# Shaping a minibinder against cytochrome c

The starting design was a 65-residue minibinder with two helices joined by a loop, modelled against cytochrome c from *Phaeovulum* sp.

Target sequence: MLFAACFTALSATTVVAAPGGSAATAWFTEAQADQGQRTFVANCVACHGTSMYSIFRRYATAERYFNFISGSMPKHLPGSLPEPEYLGIVAFMLRTTGFPAGETALTSERVLLRQIHPADGLAK

Starting binder sequence: MLSEEEYKEIMKSLEKRLSDVLEAMAKGTADLKKYPSMGLKSPAEYVRNVLLAIKLLEEIYKRDR

Predicted starting complex, target first:
Amino acid sequence: MLFAACFTALSATTVVAAPGGSAATAWFTEAQADQGQRTFVANCVACHGTSMYSIFRRYATAERYFNFISGSMPKHLPGSLPEPEYLGIVAFMLRTTGFPAGETALTSERVLLRQIHPADGLAK
Amino acid sequence: MLSEEEYKEIMKSLEKRLSDVLEAMAKGTADLKKYPSMGLKSPAEYVRNVLLAIKLLEEIYKRDR
């Protein structure tokens, strides 16, 4: 039996475009996302262009994305950026994919990062 | 906010990356294994992306002014 989710299309609210899920919470500040945009341009665009936005949305949680980029990127010097710069990239990706900014800064706490599901954003 | 000093530092780094790859391509010394290891198809793709990074950095700097 595949899914009640397919049968809840009438409810539309189970689709990513619906409010709720992890996109109902502001996980980062505008300052973090602005810094993350600068970090992304300085360190990521040379290899990824802007294709990273769609890649980000395919991660199950922000924790998995954060772990990957902080451990493996930039590819020529893995793990070389300060942790706040990796958090900034995550905040920038969240903002770009439709998550709201707020007053509380994103941190590297795993229990919090696991609650953030990139697919919950309102990306078009 | 992107400061003038941060802008100049990042721009200098991007311009050096561009100059180095263009020089290597002109001399025929570009390390062809380097670009696939970065997820790129060719040095030309790297050039295109560095130029994009420069453009985006300029846009951020102008927006913050």
């Amino acid at each position: 039996m595949l899914f009640a989710a397919c049968f809840t299309a009438l409810s539309a609210t189970t689709v990513v475009a619906a409010p709720g899920g992890s996109a109902a919470t502001a996980w980062f500040t505008e300052a973090q996302a602005d810094q993350g945009q600068r970090t992304f341009v300085a360190n990521c665009v040379a290899c990824h262009g802007t294709s990273m936005y769609s890649i980000f949305r395919r991660y199950a949680t922000a924790e998995r994305y954060f772990n990957f980029i902080s451990g493996s990127m930039p590819k020529h010097l893995p793990g070389s950026l300060p942790e706040p710069e990796y958090l900034g990239i995550v905040a920038f990706m969240l903002r770009t994919t439709g998550f709201p900014a707020g007053e509380t800064a994103l941190t590297s706490e795993r229990v919090l990062l696991r609650q953030i599901h990139p697919a919950d954003g309102l990306a078009k | 906010m992107l400061s003038e000093e941060e802008y100049k530092e990042i721009m200098k780094s991007l311009e050096k990356r561009l100059s180095d790859v263009l020089e290597a391509m002109a001399k025929g010394t570009a390390d062809l294994k380097k670009y696939p290891s970065m997820g790129l198809k060719s040095p030309a793709e790297y050039v295109r992306n560095v130029l994009l990074a420069i453009k985006l950095l300029e846009e951020i700097y102008k927006r913050d002014r």

The binder's second helix lay along a helical stretch of the target. Ile60, Leu57 and Leu56 covered target Val41, Ala53 and Leu52 met target Val45, and Tyr46 and Asn49 rested on target Ala46. Asn49 also hydrogen-bonded to that alanine's backbone, and Arg63 to target Gln37. In the first helix, Leu2 touched target Arg38 and Ile10 target Ala42, while loop residues Met38 and Leu40 lay against target Cys47.

All structures and binding effects here are computed, not measured, and may be mistaken. Each trial altered the best design so far, called the parent sequence. Residues belong to the binder unless marked as the target's.

## Trial 1

Met1Glu, Arg17Leu and Ala53Phe together were predicted to bind far worse than the parent sequence. No reliable pose emerged. Ala53 had sat against target Val45, where a phenyl ring may not fit, although the other substitutions could share the blame.

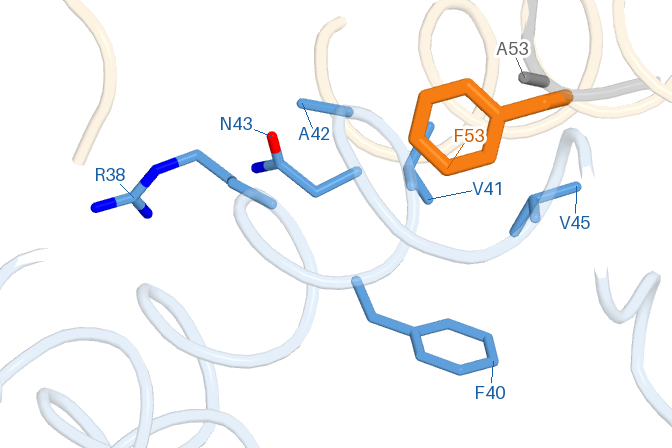
Ala53Phe overlaid on the earlier pose near target Val41, Ala42 and Val45, with the old side chain gray, the new one orange and target residues blue. Dashes in these pictures mark polar contacts in a single prediction; a bond that most other predictions lack is treated as absent in the text.

## Trial 2

The combination of Glu6Gln, Lys27Glu, Leu40Pro and Ala53Ser underperformed in silico. Its placement was uncertain. Of the replaced residues, only Leu40 and Ala53 had made steady contacts, and serine's hydroxyl may have suited the nonpolar target Val45 poorly.

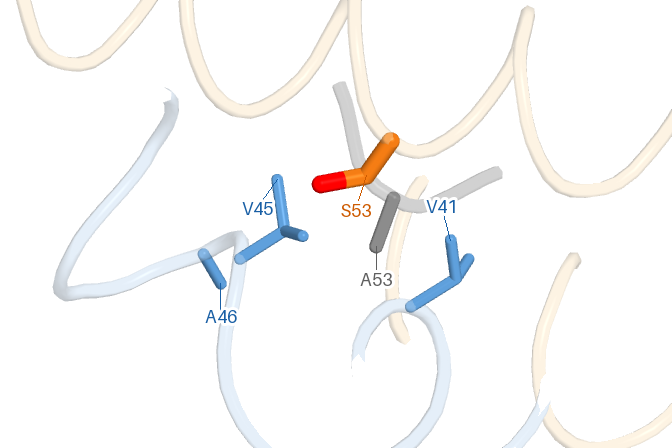
Ala53Ser with target Val41, Val45 and Ala46.

## Trial 3

With Glu6Lys, Arg17Lys, Lys41Asp and Asn49Asp, the design was inferior by the score and could not be placed with confidence. Aspartate lacks asparagine's side-chain hydrogen-bond donor, so it plausibly gave up the bond to the backbone of target Ala46.

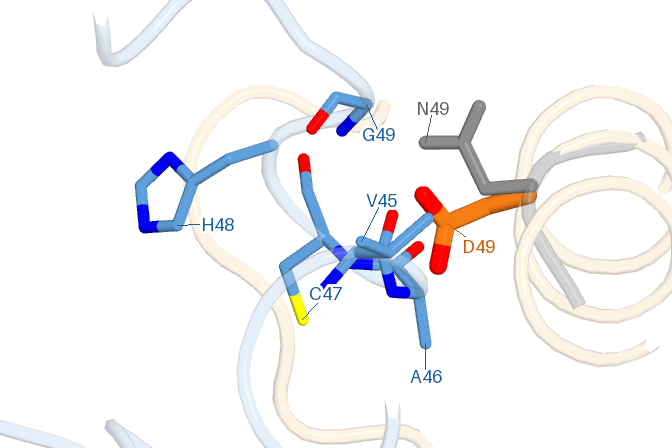
Asn49Asp overlaid on the earlier pose beside target Val45 through Gly49.

## Trial 4

Met38Gln, Leu40His, Ala53Gly and Leu56Glu left predicted binding about the same. The pose shifted: Gln38 hydrogen-bonded to target His48 and the backbone of target Cys47, and Glu56 to target Gln37. However, His40 made no steady contact, Gly53 only grazed the surface, and Leu52 and Ile60 left target Val45 and Val41, respectively. The polar gains apparently offset the lost packing. The parent sequence was kept.

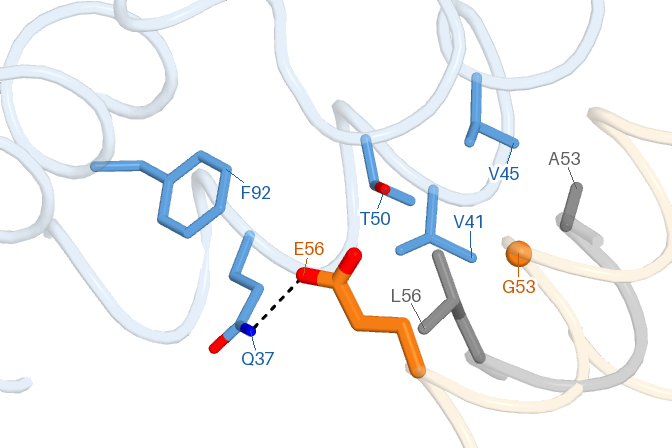
Leu56Glu and Ala53Gly with target Gln37, Val41 and Val45.

## Trial 5

Ile60Gln, on its own, was predicted to bind worse. Isoleucine had nestled against target Gln37, Arg38 and Val41, and the variant had no dependable pose. This parent sequence probably relied on that hydrophobic packing.

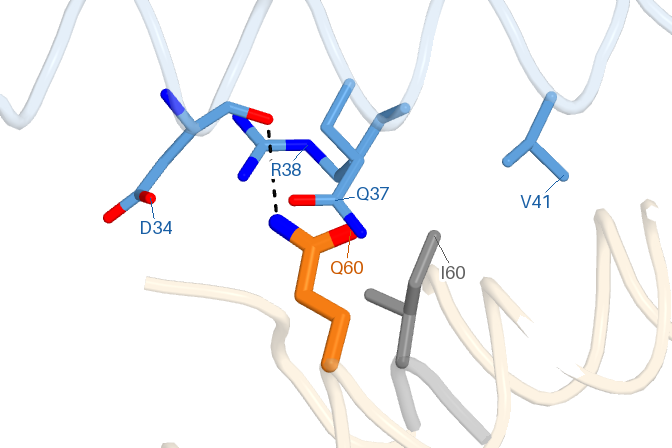
Ile60Gln with target Asp34, Gln37, Arg38 and Val41.

## Trial 6

A variant carrying Leu2Ala, Leu14Lys and Asn49Phe underperformed by a wide margin in silico. Its binding mode was unresolved. Phenylalanine could not reproduce the side-chain hydrogen bond from Asn49, and alanine offered target Arg38 less surface than leucine. Either might have mattered.

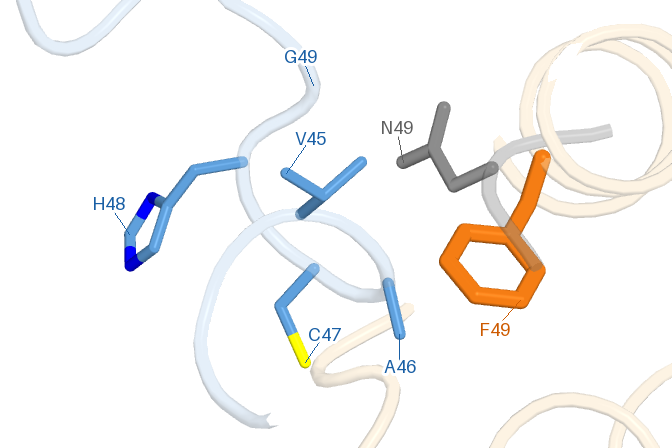
Asn49Phe overlaid on the earlier pose beside target Val45 through Gly49.

## Trial 7

Glu6Lys, Met38Pro, Ala53Ser and Ile60Val gave a design that was inferior by the score. With no trustworthy pose, the cause remained open. Three substitutions altered contacting residues, including Ile60, where the shorter valine may have covered target Val41 less well.

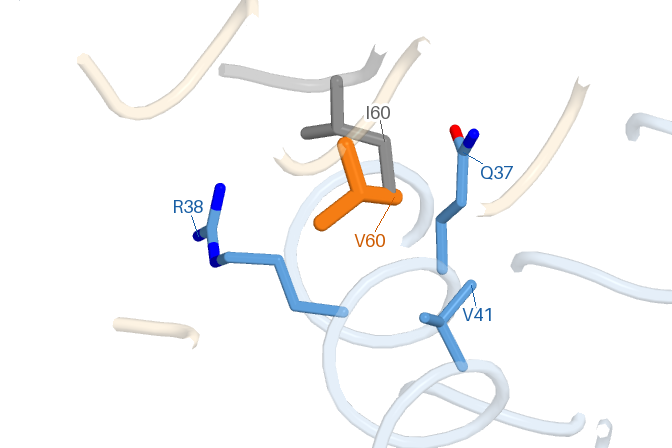
Ile60Val with target Gln37, Arg38 and Val41.

## Trial 8

After Leu2Ala, Leu40Phe, Val50Phe and Ile60Val, predicted binding was worse and the pose uncertain. Two side chains that had touched target Arg38 shrank, while rings were added near target Ala46 and Cys47. Lost packing and crowding were both possible.

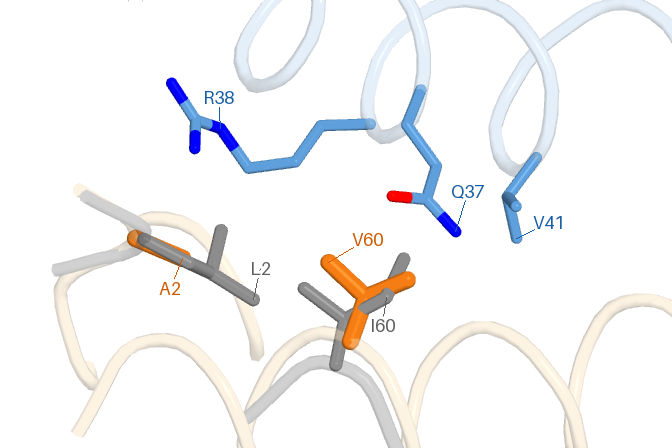
Ile60Val and Leu2Ala with target Gln37, Arg38 and Val41.

## Trial 9

Met1Tyr, Arg17Ile, Ser37Tyr and Tyr46Val underperformed in silico as a group. No convincing complex was modelled. Three of the original residues had only brushed the target, but Tyr46 had rested on target Ala46, which valine might struggle to reach.

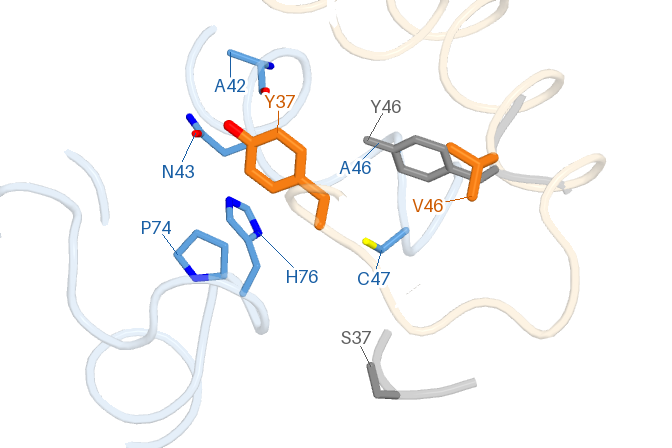
Ser37Tyr and Tyr46Val overlaid on the earlier pose near target Ala46, Cys47 and Pro74.

## Trial 10

The variant with Met38His, Tyr46Gln, Ala53Gly and Ile60Asn was predicted to bind worse, and its position was unclear. All four substitutions reduced nonpolar surface at contact sites, perhaps weakening the fit from target Val41 to Cys47.

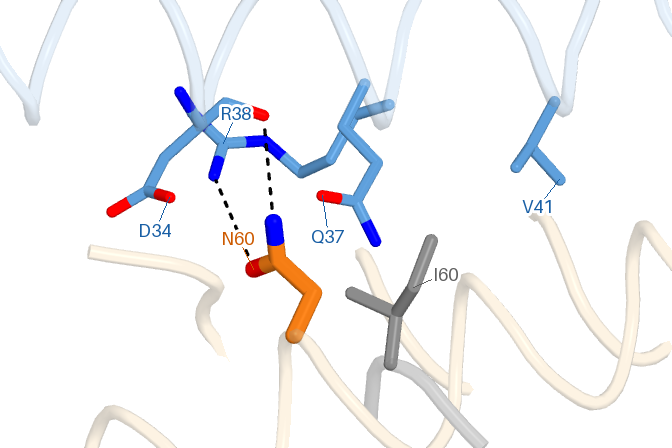
Ile60Asn with target Asp34, Gln37, Arg38 and Val41.

## Trial 11

Met1Phe, Leu14Ala, Asn49Ile and Arg63Leu made the design far inferior by the score. It lacked a reliable pose. The side chains that had hydrogen-bonded to target Ala46 and Gln37 both became hydrocarbons, a plausible cost that was not isolated.

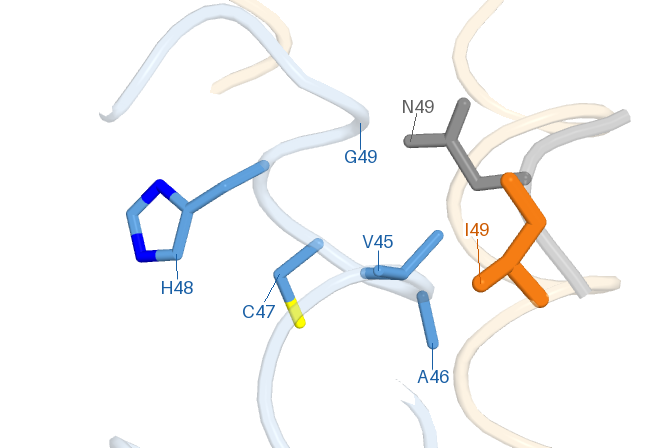
Asn49Ile overlaid on the earlier pose beside target Val45 through Gly49.

## Trial 12

Together, Ile10Thr, Arg17Gln, Tyr35Phe and Ile60Val underperformed in silico. The pose was again doubtful. Shortening both isoleucines may have thinned the packing over target Val41 and Ala42.

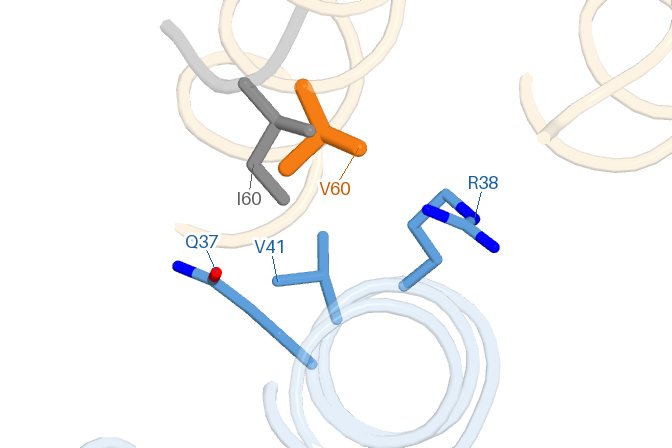
Ile60Val with target Gln37, Arg38 and Val41.

## Trial 13

Gly39Trp, on its own, was predicted to bind better. This loop glycine had made no steady contact, whereas tryptophan lay against target His48 and Ile55 and hydrogen-bonded to the histidine. An indole offers both a broad nonpolar face and an NH donor, which likely suited this mixed patch. The variant became the parent sequence.

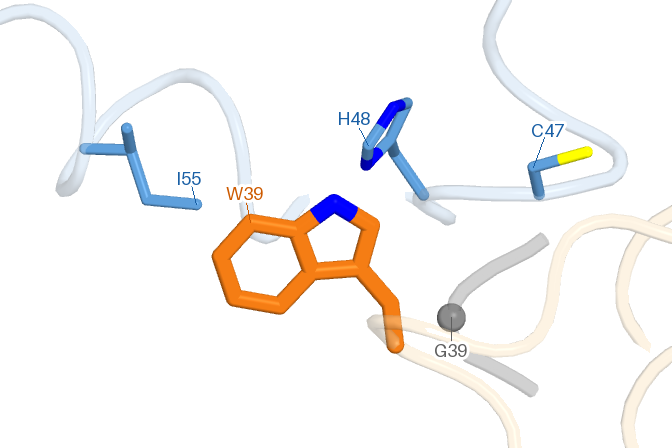
Gly39Trp with target Cys47, His48 and Ile55.

## Trial 14

Leu2Arg, Glu6Ala, Arg17Thr and Leu40Phe were predicted to bind far worse, with no credible pose. In the new parent sequence, Glu6 had formed a salt bridge with target Arg38. Removing that acid while placing a positive charge nearby may have turned attraction into repulsion.

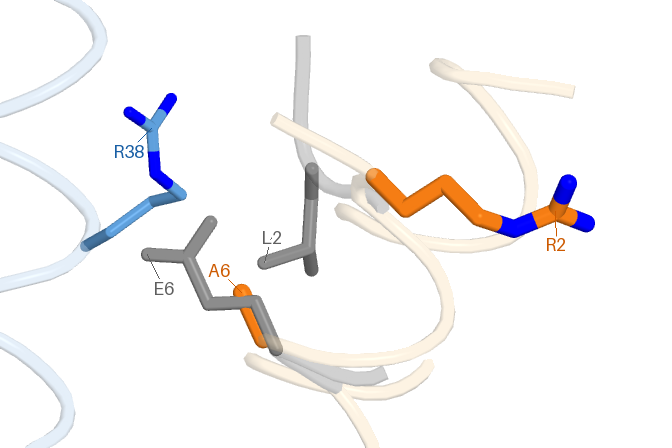
Leu2Arg and Glu6Ala overlaid on the earlier pose near target Arg38.

## Trial 15

The design with Met1Asn, Ala53Gly and Ile60Gln outperformed the parent sequence in silico and replaced it. Gln60 hydrogen-bonded to target Gln37 and the backbone of target Asp34, while Asn1 and Gly53 made only glancing contacts. Leu14 now reached target Val41, and Asn49 and Leu52 met target Gly49, although Leu56 left target Val45 and Leu57 left target Val41.

Ile60Gln alone had underperformed in trial 5, so context apparently mattered. Trp39 may have steadied the complex, or Gly53 may have let the helix settle differently.

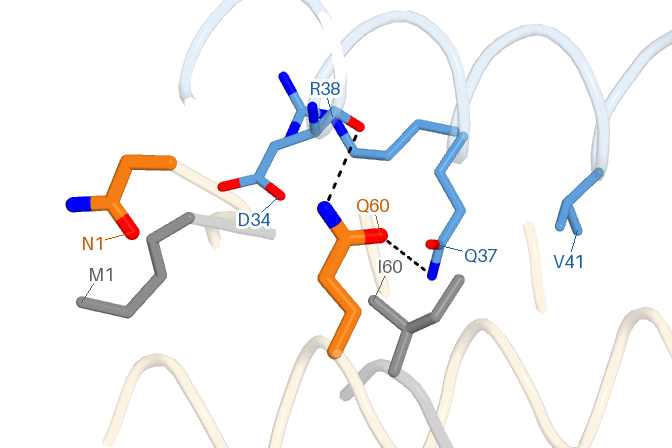
Ile60Gln and Met1Asn with target Asp34, Gln37, Arg38 and Val41.

## Trial 16

Leu2Gln, Met38Pro, Glu45Gly and Ile54Met were superior by the score, and all were carried forward. None of the new residues steadily touched the target, and position 2 lost its contact with target Arg38. Ser37, however, gained a hydrogen bond to the backbone of target Cys47. Pro38 might have shaped the loop, but direct contacts explained little.

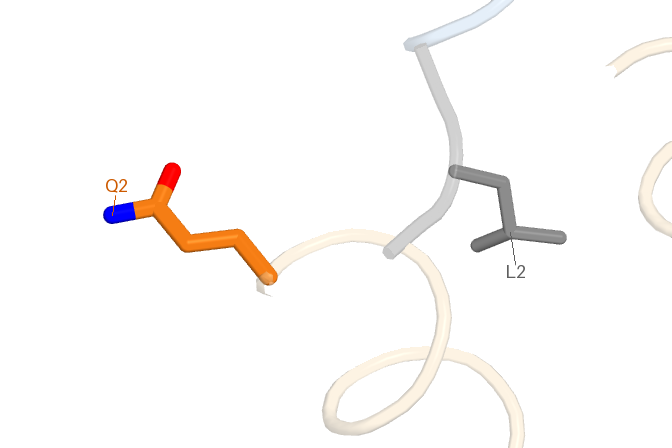
Leu2Gln, with the old binder overlaid on the new pose and no target residue near enough to draw.

## Trial 17

With Glu6Ala, Lys41Asp, Asn49Asp and Lys62Asp, the design was predicted to bind worse. Ala6 lost the salt bridge to target Arg38, and the pose moved. Asp49 bonded to target Thr50 instead of Ala46. Tyr46 and Val50 also left that alanine as the first helix moved onto it, and Ser37 lost its hydrogen bond. The new contacts apparently did not compensate.

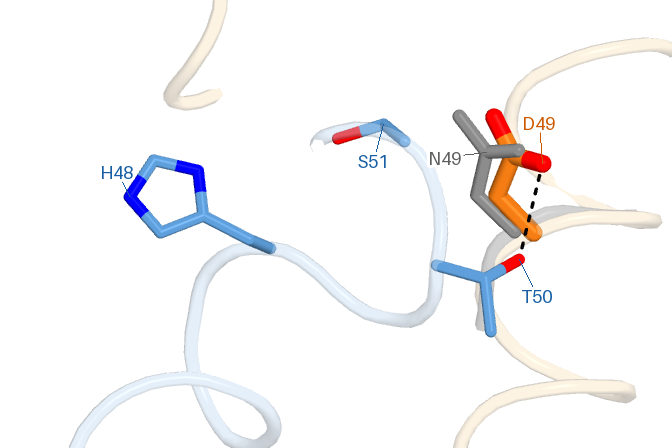
Asn49Asp near target His48, Thr50 and Ser51, with the old binder overlaid on the new pose.

## Trial 18

Glu9Lys, Lys12Ser and Leu40Pro came out about level by the score. Pro40 met target Cys47, which Leu40 no longer steadily touched, while positions 9 and 12 stayed out of contact. The added packing brought no evident net gain, and the parent sequence was retained.

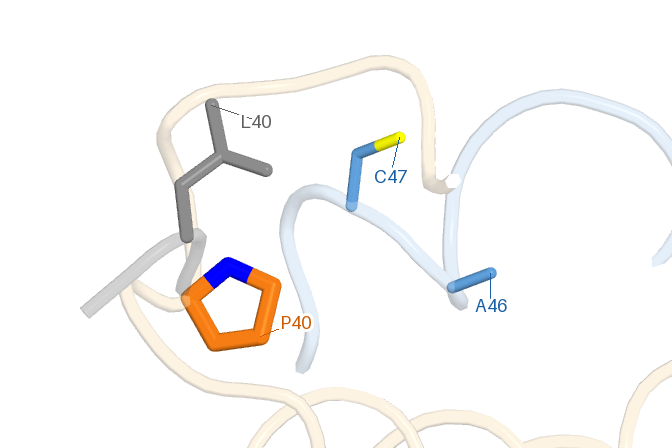
Leu40Pro near target Ala46 and Cys47, with the old binder overlaid on the new pose.

## Trial 19

Lys12Ser, Leu32Pro, Leu40Pro and Pro43Ala outperformed the parent sequence in silico and were adopted. Pro40 again rested on target Cys47, Ser37 lost its hydrogen bond, and the other three new residues made no steady contact. Because trial 18 shared Lys12Ser and Leu40Pro, the difference pointed to Leu32Pro, Pro43Ala or the absence of Glu9Lys. An effect on loop shape was possible, but the contacts did not account for the gain.

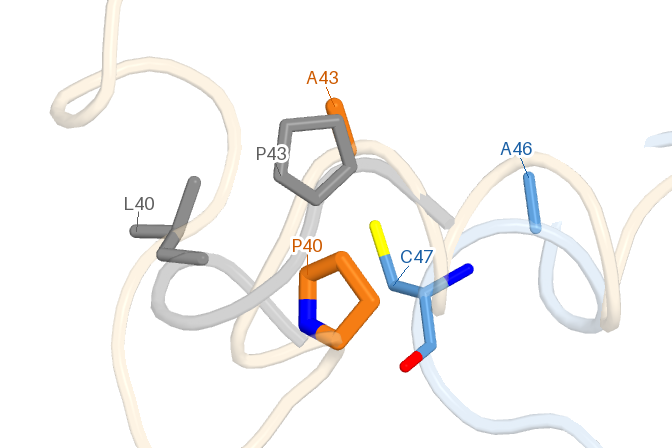
Leu40Pro and Pro43Ala with target Ala46 and Cys47, with the old binder overlaid on the new pose.

## The final design

The best design combined the substitutions from trials 13, 15, 16 and 19. It was predicted to bind far better than the starting design, with a confidently modelled interface.

Final binder sequence: NQSEEEYKEIMSSLEKRLSDVLEAMAKGTADPKKYPSPWPKSAAGYVRNVLLGMKLLEEQYKRDR

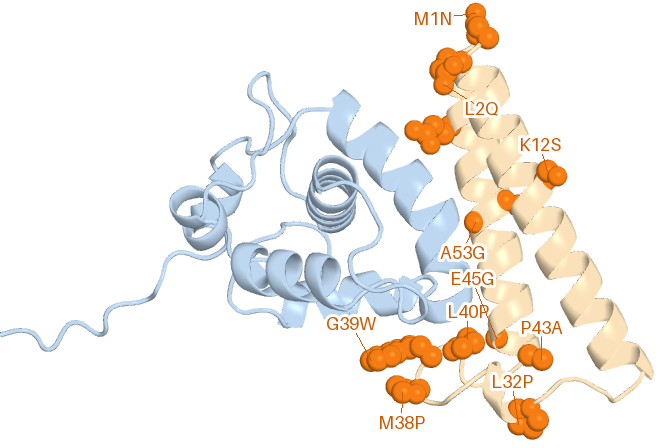
The final complex, with the target pale blue, the binder pale orange and side chains that differ from the start as orange spheres.

## What the predictions favor

The predictions favored a nonpolar core over the target's helical face, with Leu56 on target Val41, Leu52 on target Val45, Ile10 on target Ala42, and Tyr46 and Val50 on target Ala46. In the loop, they favored a large aromatic residue at position 39 against target His48 and Ile55, the only gain traced to a single substitution. Proline at position 40 fitted beside target Cys47.

Polar contacts completed the interface: an acid at position 6 for target Arg38, a neutral amide at 49 for the backbone of target Ala46, and Arg63 for target Asp34. Position 60 depended on context. Isoleucine was preferred initially, and glutamine was favored only alongside Trp39, Gly53 and Asn1.

The predictions discouraged replacing Asn49, removing the charge of Glu6, putting phenylalanine at 53 and shortening Ile60 to valine, although each was tried only with other substitutions. Like charges also remained close, with Arg63 near target Arg95 and Asp64 near target Asp34, and relieving them went untested on the final design.